Side-chain swaps in a minibinder against a VapC family toxin

A tryptophan at the end of a helix is the most distinctive residue of this site on the target, a type II toxin-antitoxin system VapC family toxin from the TACK group. The binder is a three-helix protein of 63 residues. All structures here are computed, and each effect on binding is inferred from how the modelled interface rates, not from measurement.

Target sequence: MRLVLDTSFLLELRKGKYSDLLREESVDVGDVGISILSLYELLVGAYYLREKGDYSELLWLDSLLRWVSIYPLDEEGIRLAAQLKANSMRRGDVYPDMDLLIATSVRPSKILTCDEDHERMRDELREHGIEVVMCGKGHRGKRDA

Starting binder: MKDFDATIEEVVEILELMNKINEKYKDNPEKYFEAKGLVDEAADEGTAKAVKELIEKLKEMLQ

Predicted complex (target, then binder):
């Protein structure tokens, strides 16, 4: 089962939080990855800081990418995301594009996320083989440094 | 897809050590670039031994 680390989870992991959740859900490192869209979101922040002489986020991200996979967008995932988007529009409870495309990038899968928008999608994503695993109660960052 | 022998716990530990090195040496960014070079060398070699040695080297940089 492939594990997808959402942008929101990666931001908390970089702060030293929720490594226990990653260990609990862990599989072989070869089955852990991020969406190419999460890479884009993290690079925006990392390059912004680099322009101010702060390389810490860029080097952290580059180190992560030595170990985990980058999942591309594909037609199957885009078609599913579009169907779920259209359904949400008809309900008047519109799903954000980035969260939706990240969640549908790989299936069957688990997505580790701290974003409540993914929680809103949970039941529909589960119907398509995508399990949402939320940051939260009973899970914490690593112990004190 | 990365092809090497590391556990997710080791990957998490490496990332945490990188954060601590950056914090300790924020006035000496050459040290953080040195740490990144060690990560790259271990990942290029890709063996379980290289990963364990990397963790030891990063811990030594924090002493």
């Amino acid at each position: 089962m492939r594990l997808v680390l959402d942008t929101s989870f990666l931001l908390e992991l970089r702060k030293g939080k929720y490594s226990d959740l990653l260990r609990e859900e862990s599989v072989d490192v070869g089955d852990v990855g991020i969406s190419i869209l999460s890479l884009y979101e993290l690079l925006v922040g990392a390059y912004y800081l680099r322009e101010k002489g702060d390389y810490s986020e860029l080097l952290w991200l580059d180190s992560l990418l030595r170990w985990v996979s980058i999942y591309p967008l594909d037609e199957e995932g885009i078609r599913l995301a579009a169907q779920l988007k259209a359904n949400s529009m008809r309900r008047g409870d519109v799903y954000p594009d980035m969260d939706l495309l990240i969640a549908t990038s790989v299936r069957p899968s688990k997505i580790l996320t701290c974003d409540e928008d993914h929680e809103r999608m949970r039941d529909e994503l589960r119907e398509h083989g995508i399990e949402v695993v939320m940051c939260g109660k009973g899970h914490r960052g690593k112990r004190d440094a | 897809m990365k092809d090497f022998d590391a556990t997710i716990e080791e990957v998490v530990e490496i990332l945490e050590l990188m954060n601590k090195i950056n914090e300790k040496y924020k006035d000496n960014p050459e040290k953080y670039f040195e740490a990144k070079g060690l990560v790259d060398e271990a990942a290029d070699e890709g063996t379980a031994k290289a990963v364990k040695e990397l963790i030891e080297k990063l811990k030594e940089m924090l002493q």

The tryptophan is target W67, and its helix also presents Y55, S56, L59, W60, D62, S63, L64 and R66. Target R14, L22, R23 and V29 lie nearby. Each mutant is built on and compared with the reference, the leading design at that point, which is initially the starting binder. Swaps always refer to binder residues.

1. T7→V, L15→T and Y32→N together are predicted to be severely damaging. In the reference, loop residue T7 grazes target V29, L15 of helix 1 rests against target W60, S63 and L64, and Y32 of helix 2 lies on target S56 and L59. The mutant cannot be placed reliably, so its contacts are unknown. Shrinking L15 within a hydrophobic patch is a plausible cause, but it is not tested alone.

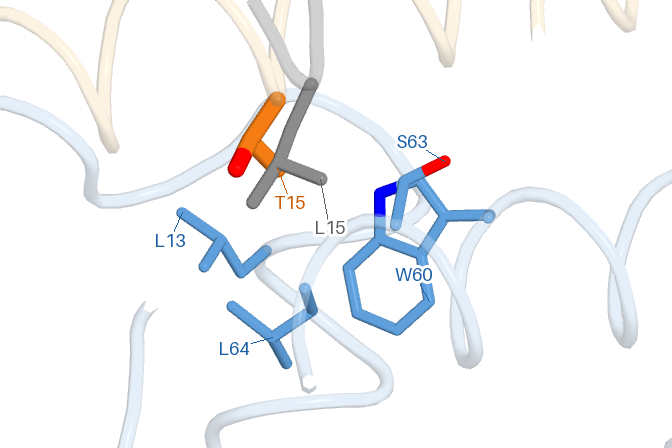
L15→T near target L13, W60, S63 and L64, with the old side chain gray, the new one orange and target residues blue. These views use one predicted model apiece and draw its polar contacts as dashes; the text counts only contacts that most of the models share.

2. F33→Y is predicted to diminish binding. The phenylalanine in helix 2 meets target Y55 and L59, whereas tyrosine keeps only L59. Binder M1, A6 and Y32 also lose contacts. The added hydroxyl may fit poorly where a plain nonpolar ring sits well.

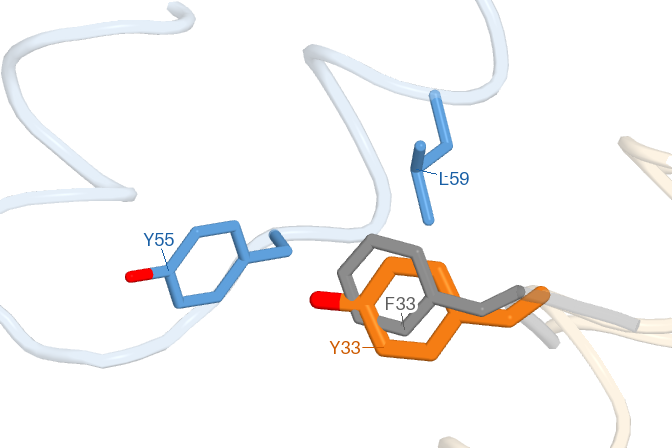
F33→Y with target Y55 and L59.

3. The mutant carrying F4→V, N19→D and N22→D is expected to bind more weakly. In the opening loop, valine retains target W67 but gives up R66. In helix 1, D19 replaces a hydrogen bond to the backbone of target R14 with a salt bridge to that residue, and D22 gains a hydrogen bond to target S56. Binder A6, Y32 and F33 lose packing, which may outweigh the polar gains, though no single swap can be blamed.

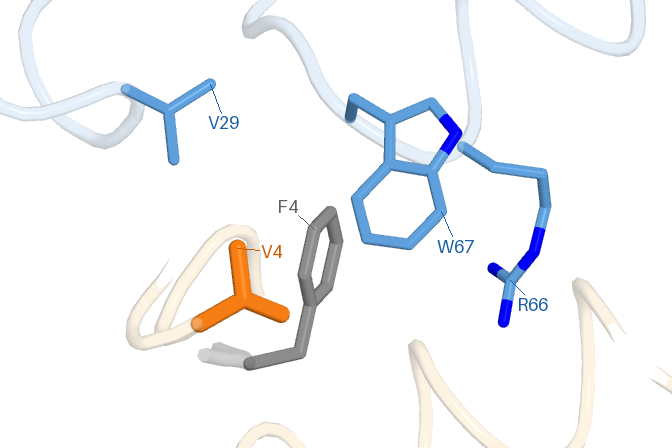
F4→V with target V29, R66 and W67.

4. Combining I14→Q, E16→D and Y32→F is predicted to be deleterious, though with some doubt. Q14 still lies against target W67, and F32 still covers target S56 and L59. Position 16 goes from brushing target S19 to a salt bridge with target R23. With so much retained, the contacts offer no clear explanation.

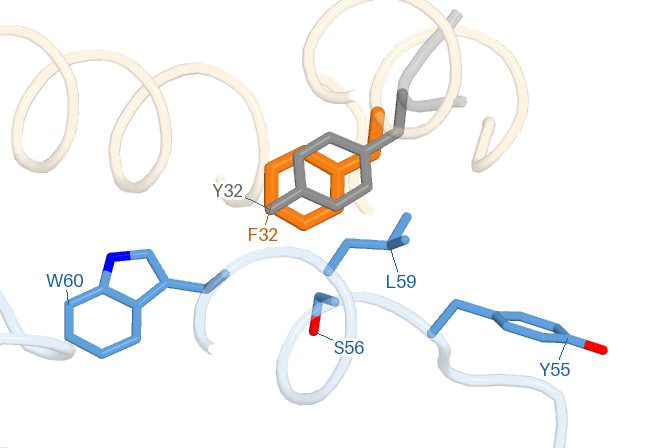
Y32→F with target Y55, S56, L59 and W60.

5. L54→I is predicted to be neutral. The leucine in helix 3 only skims target W67, and isoleucine makes no persistent contact, suggesting a position peripheral to the site. The starting binder remains the reference.

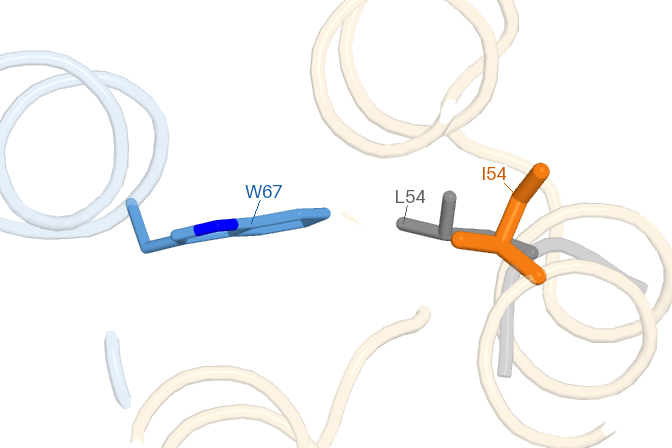
L54→I with target W67.

6. F4→K is predicted to boost binding, and this mutant becomes the reference. Phenylalanine lies against target R66 and W67, while lysine only brushes them. Further along, binder Y32 gains a hydrogen bond to the backbone of target S56, and binder M1 leaves target G30. A flexible side chain in the loop may let the helices settle differently, but the local contacts do not explain the gain.

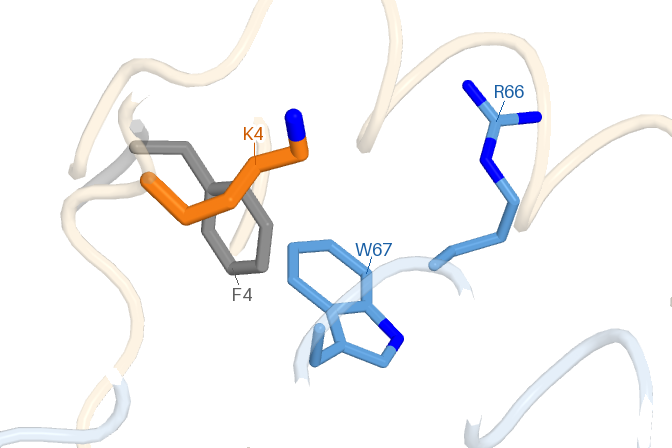
F4→K with target R66 and W67.

7. Y32→Q is expected to help, and it is carried forward. The tyrosine's packing against target S56 and L59 and its hydrogen bond give way to light contact with target Y55, S56 and L59. Meanwhile, binder N22 settles against S56 and bonds to its backbone, and binder P29 reaches Y55. Removing the ring may let these neighbours approach. Asparagine also removed it in mutant 1, but two other swaps obscure its effect there.

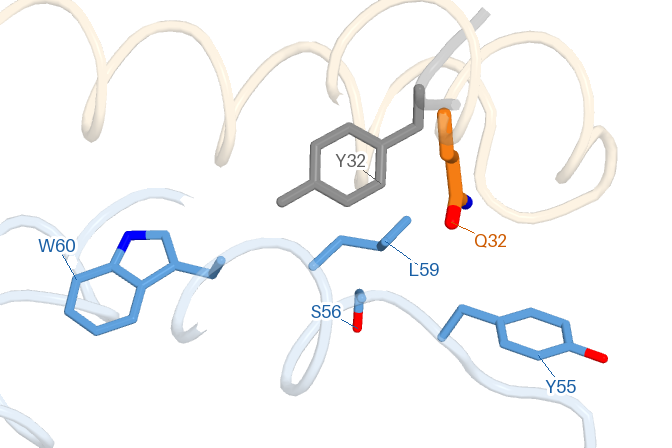
Y32→Q with target Y55, S56, L59 and W60.

8. A42→P is predicted to hurt binding. This helix 2 position shifts from a glancing contact with target W67 to one with target R66. Although hydrogen bonds appear elsewhere, binder D40 loses its salt bridge to R66 and binder A43 no longer rests against it. Proline lacks a backbone amide hydrogen and probably distorts the helix that carries both.

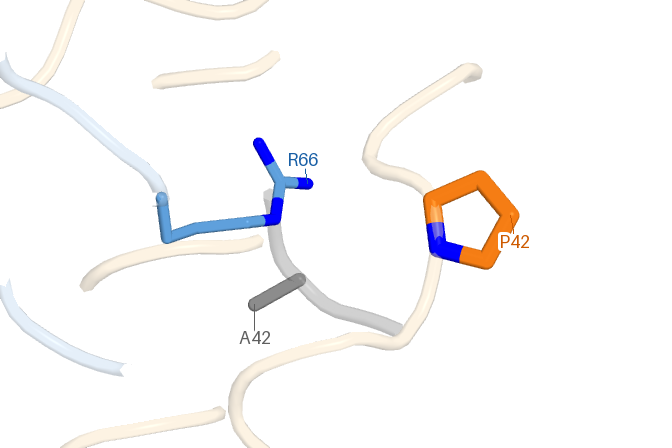
A42→P with target R66, the old binder being superimposed on the new pose.

9. With N19→G, N22→L and E45→K, the binder is predicted to bind more tightly, and all three swaps enter the reference. Glycine gives up hydrogen bonds to target R14 and W60. Leucine loses the bond to target S56 but extends its packing from S56 to L59 and W60. Position 45 stays clear of the target. Binder L15 gains a backbone hydrogen bond with W60, and binder E23 pairs with R14, albeit near the like charge of target E57. Better hydrophobic coverage by L22 is a reasonable explanation, but the swaps are not separated.

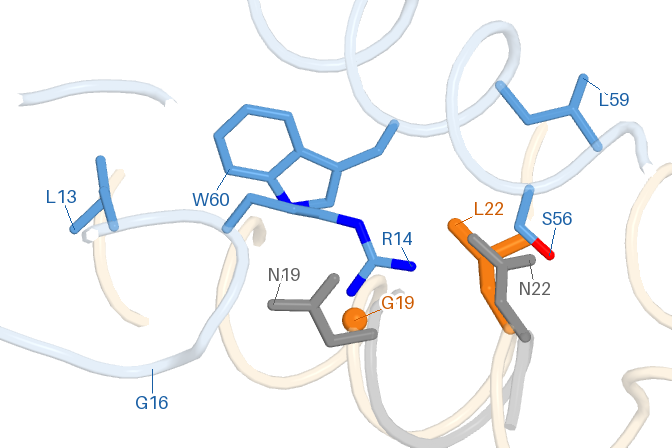
N22→L and N19→G with target L13, R14, G16, S56, L59 and W60.

10. K36→A is predicted to be tolerated, with no gain. The lysine in helix 2 stretches across target L59, D62 and S63, whereas alanine just reaches L59, and binder P29 loses target Y55. Despite its broad contact, the lysine seems to contribute little on balance.

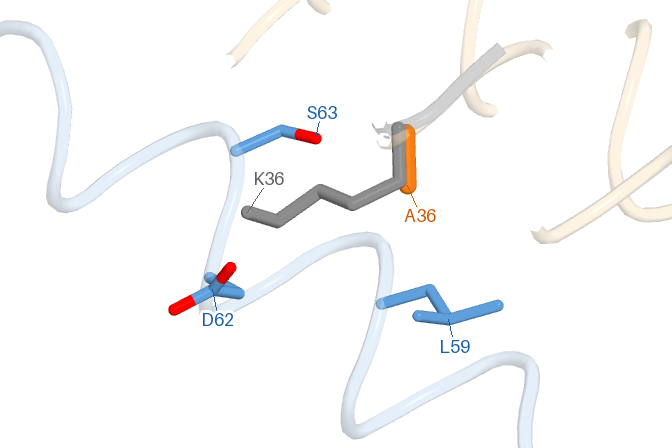
K36→A with target L59, D62 and S63.

11. E16→F, D40→E and A42→R are jointly predicted to be deleterious. F16 abandons a hydrogen bond to target S19 and a salt bridge to target R23, lying instead against terminal D144 and A145 of the target. E40 keeps the salt bridge to target R66, and R42 loses alanine's slight contact with target W67. Binder E23 and Q32 also lose their bonds to target R14 and S56. Thinner polar contact may matter, but similar losses are tolerated in other mutants, so the cause is uncertain.

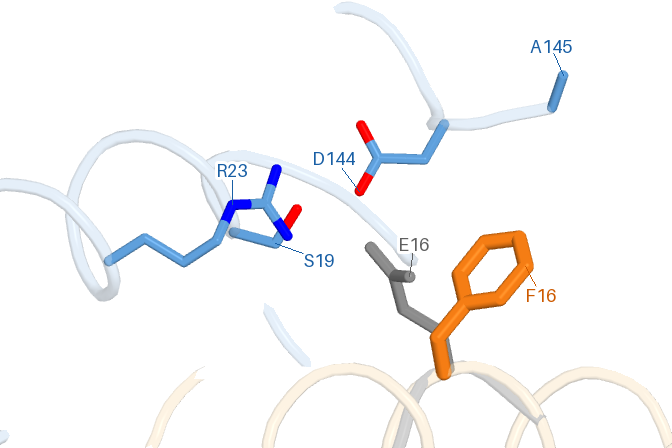
E16→F with target S19, R23, D144 and A145.

12. I14→L is expected to leave binding essentially unchanged. Both side chains lie against target W67 from helix 1, so the indole appears to accept either aliphatic shape.

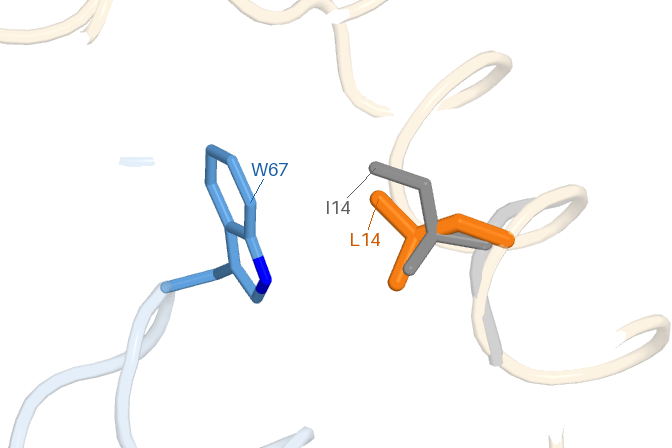
I14→L with target W67.

13. V11→K is predicted to be damaging. Valine in helix 1 spans target V29 and W67. Lysine keeps W67 and bonds to its backbone, but V29 is lost, and binder I8 comes away from target L22 and V29. A long, charged side chain probably disrupts this hydrophobic cluster more than a hydrogen bond can repay.

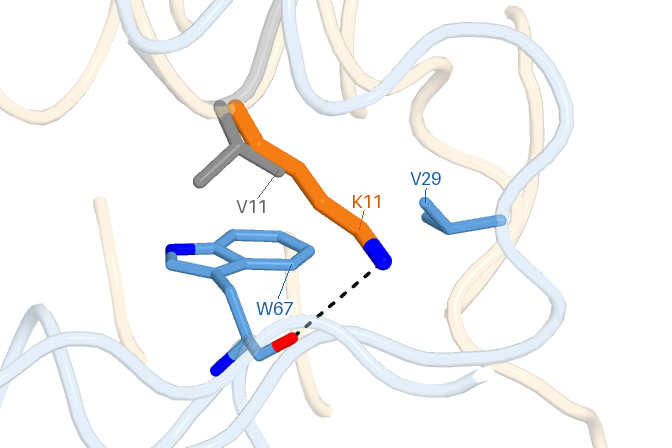
V11→K with target V29 and W67.

14. The predicted effect of D44→H is neutral. The aspartate in helix 2 forms a salt bridge with target R66, while histidine has no lasting contact. Binder D40 still pairs with that arginine, which may make D44 redundant.

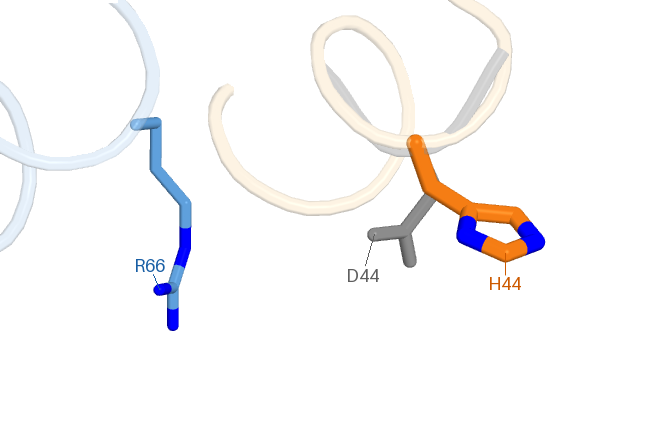
D44→H with target R66.

15. K26→T is expected neither to help nor to hurt. Threonine, in the loop after helix 1, loses the lysine's salt bridge to target D54, and the bonds from binder E23 and Q32 to target R14 and S56 also disappear. Such peripheral polar contacts may be worth little in competition with water.

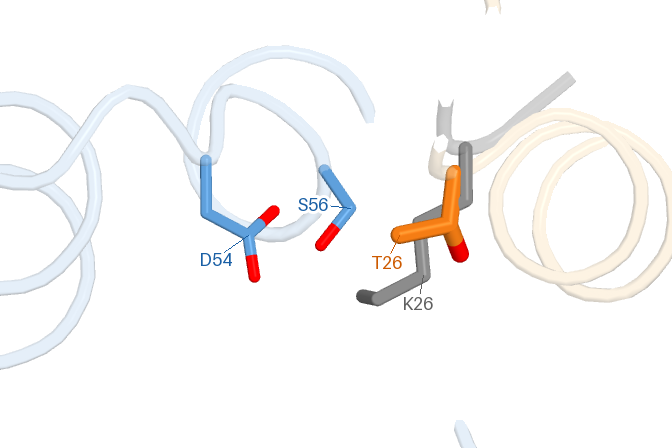
K26→T with target D54 and S56.

16. E16→D is predicted to be tolerated without benefit. The shorter acid no longer holds target S19 or R23, and binder E23 again parts from target R14. These links appear dispensable, which also suggests that E16→D alone does not account for mutant 4.

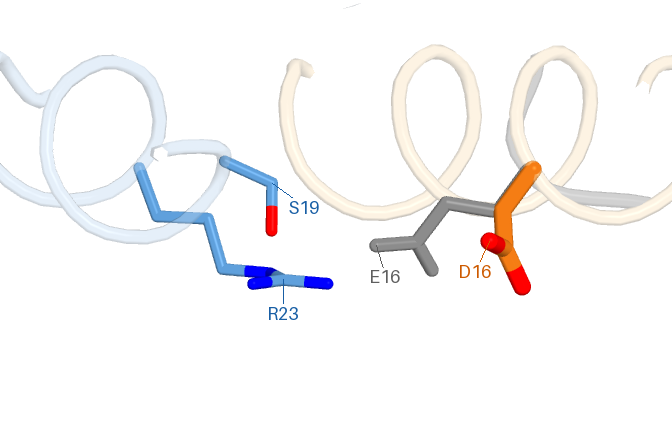
E16→D with target S19 and R23.

17. Together, A6→N, V12→H and K36→R are predicted to diminish binding sharply. N6 loses the loop's alanine contact with target W67, while H12, like valine, meets target L22 and R23. R36 keeps the lysine's contacts and adds a salt bridge to target D62, but approaches the like charge of target R66. Binder I8 loses target L22 and V29, and binder V11 loses V29. This recalls mutant 13 and may reflect crowding by histidine, although the swaps cannot be disentangled.

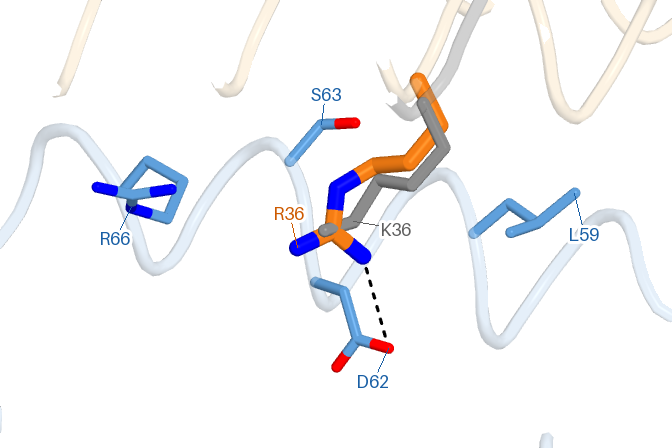
K36→R with target L59, D62, S63 and R66.

The best design overall is mutant 9, which carries F4→K, N19→G, N22→L, Y32→Q and E45→K. Its interface is modelled with confidence, and it is predicted to bind far more tightly than the starting binder.

Final binder: MKDKDATIEEVVEILELMGKILEKYKDNPEKQFEAKGLVDEAADKGTAKAVKELIEKLKEMLQ

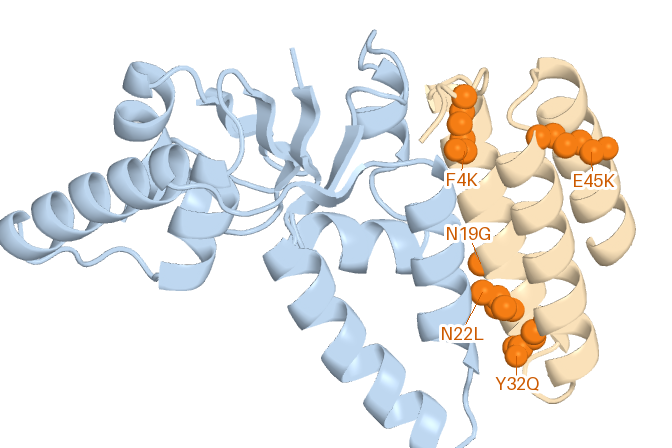
The final complex, with the target pale blue, the binder pale orange and side chains that differ from the start as orange spheres.

For this target, the predictions favor continuous nonpolar coverage. Target W67 is surrounded by small or aliphatic side chains at binder positions 6, 11, 14, 39, 43 and 51, with either isoleucine or leucine serving at 14. Binder I8, V11 and V12 cover the patch around target L22 and V29. Leucines at 15 and 22 cover target W60, although neither is tested alone. Phenylalanine is preferred over tyrosine at 33, against target Y55 and L59, while lysine at 4 and glutamine at 32 are favored over the original aromatic rings.

Among the charged contacts, an acid at binder position 40 facing target R66 seems worth keeping, on indirect evidence, whereas the contacts made by positions 16, 26, 36 and 44 can each be given up at little predicted cost. The predictions argue against a lysine at 11, a proline at 42, and gaining polar bonds at the expense of hydrophobic packing.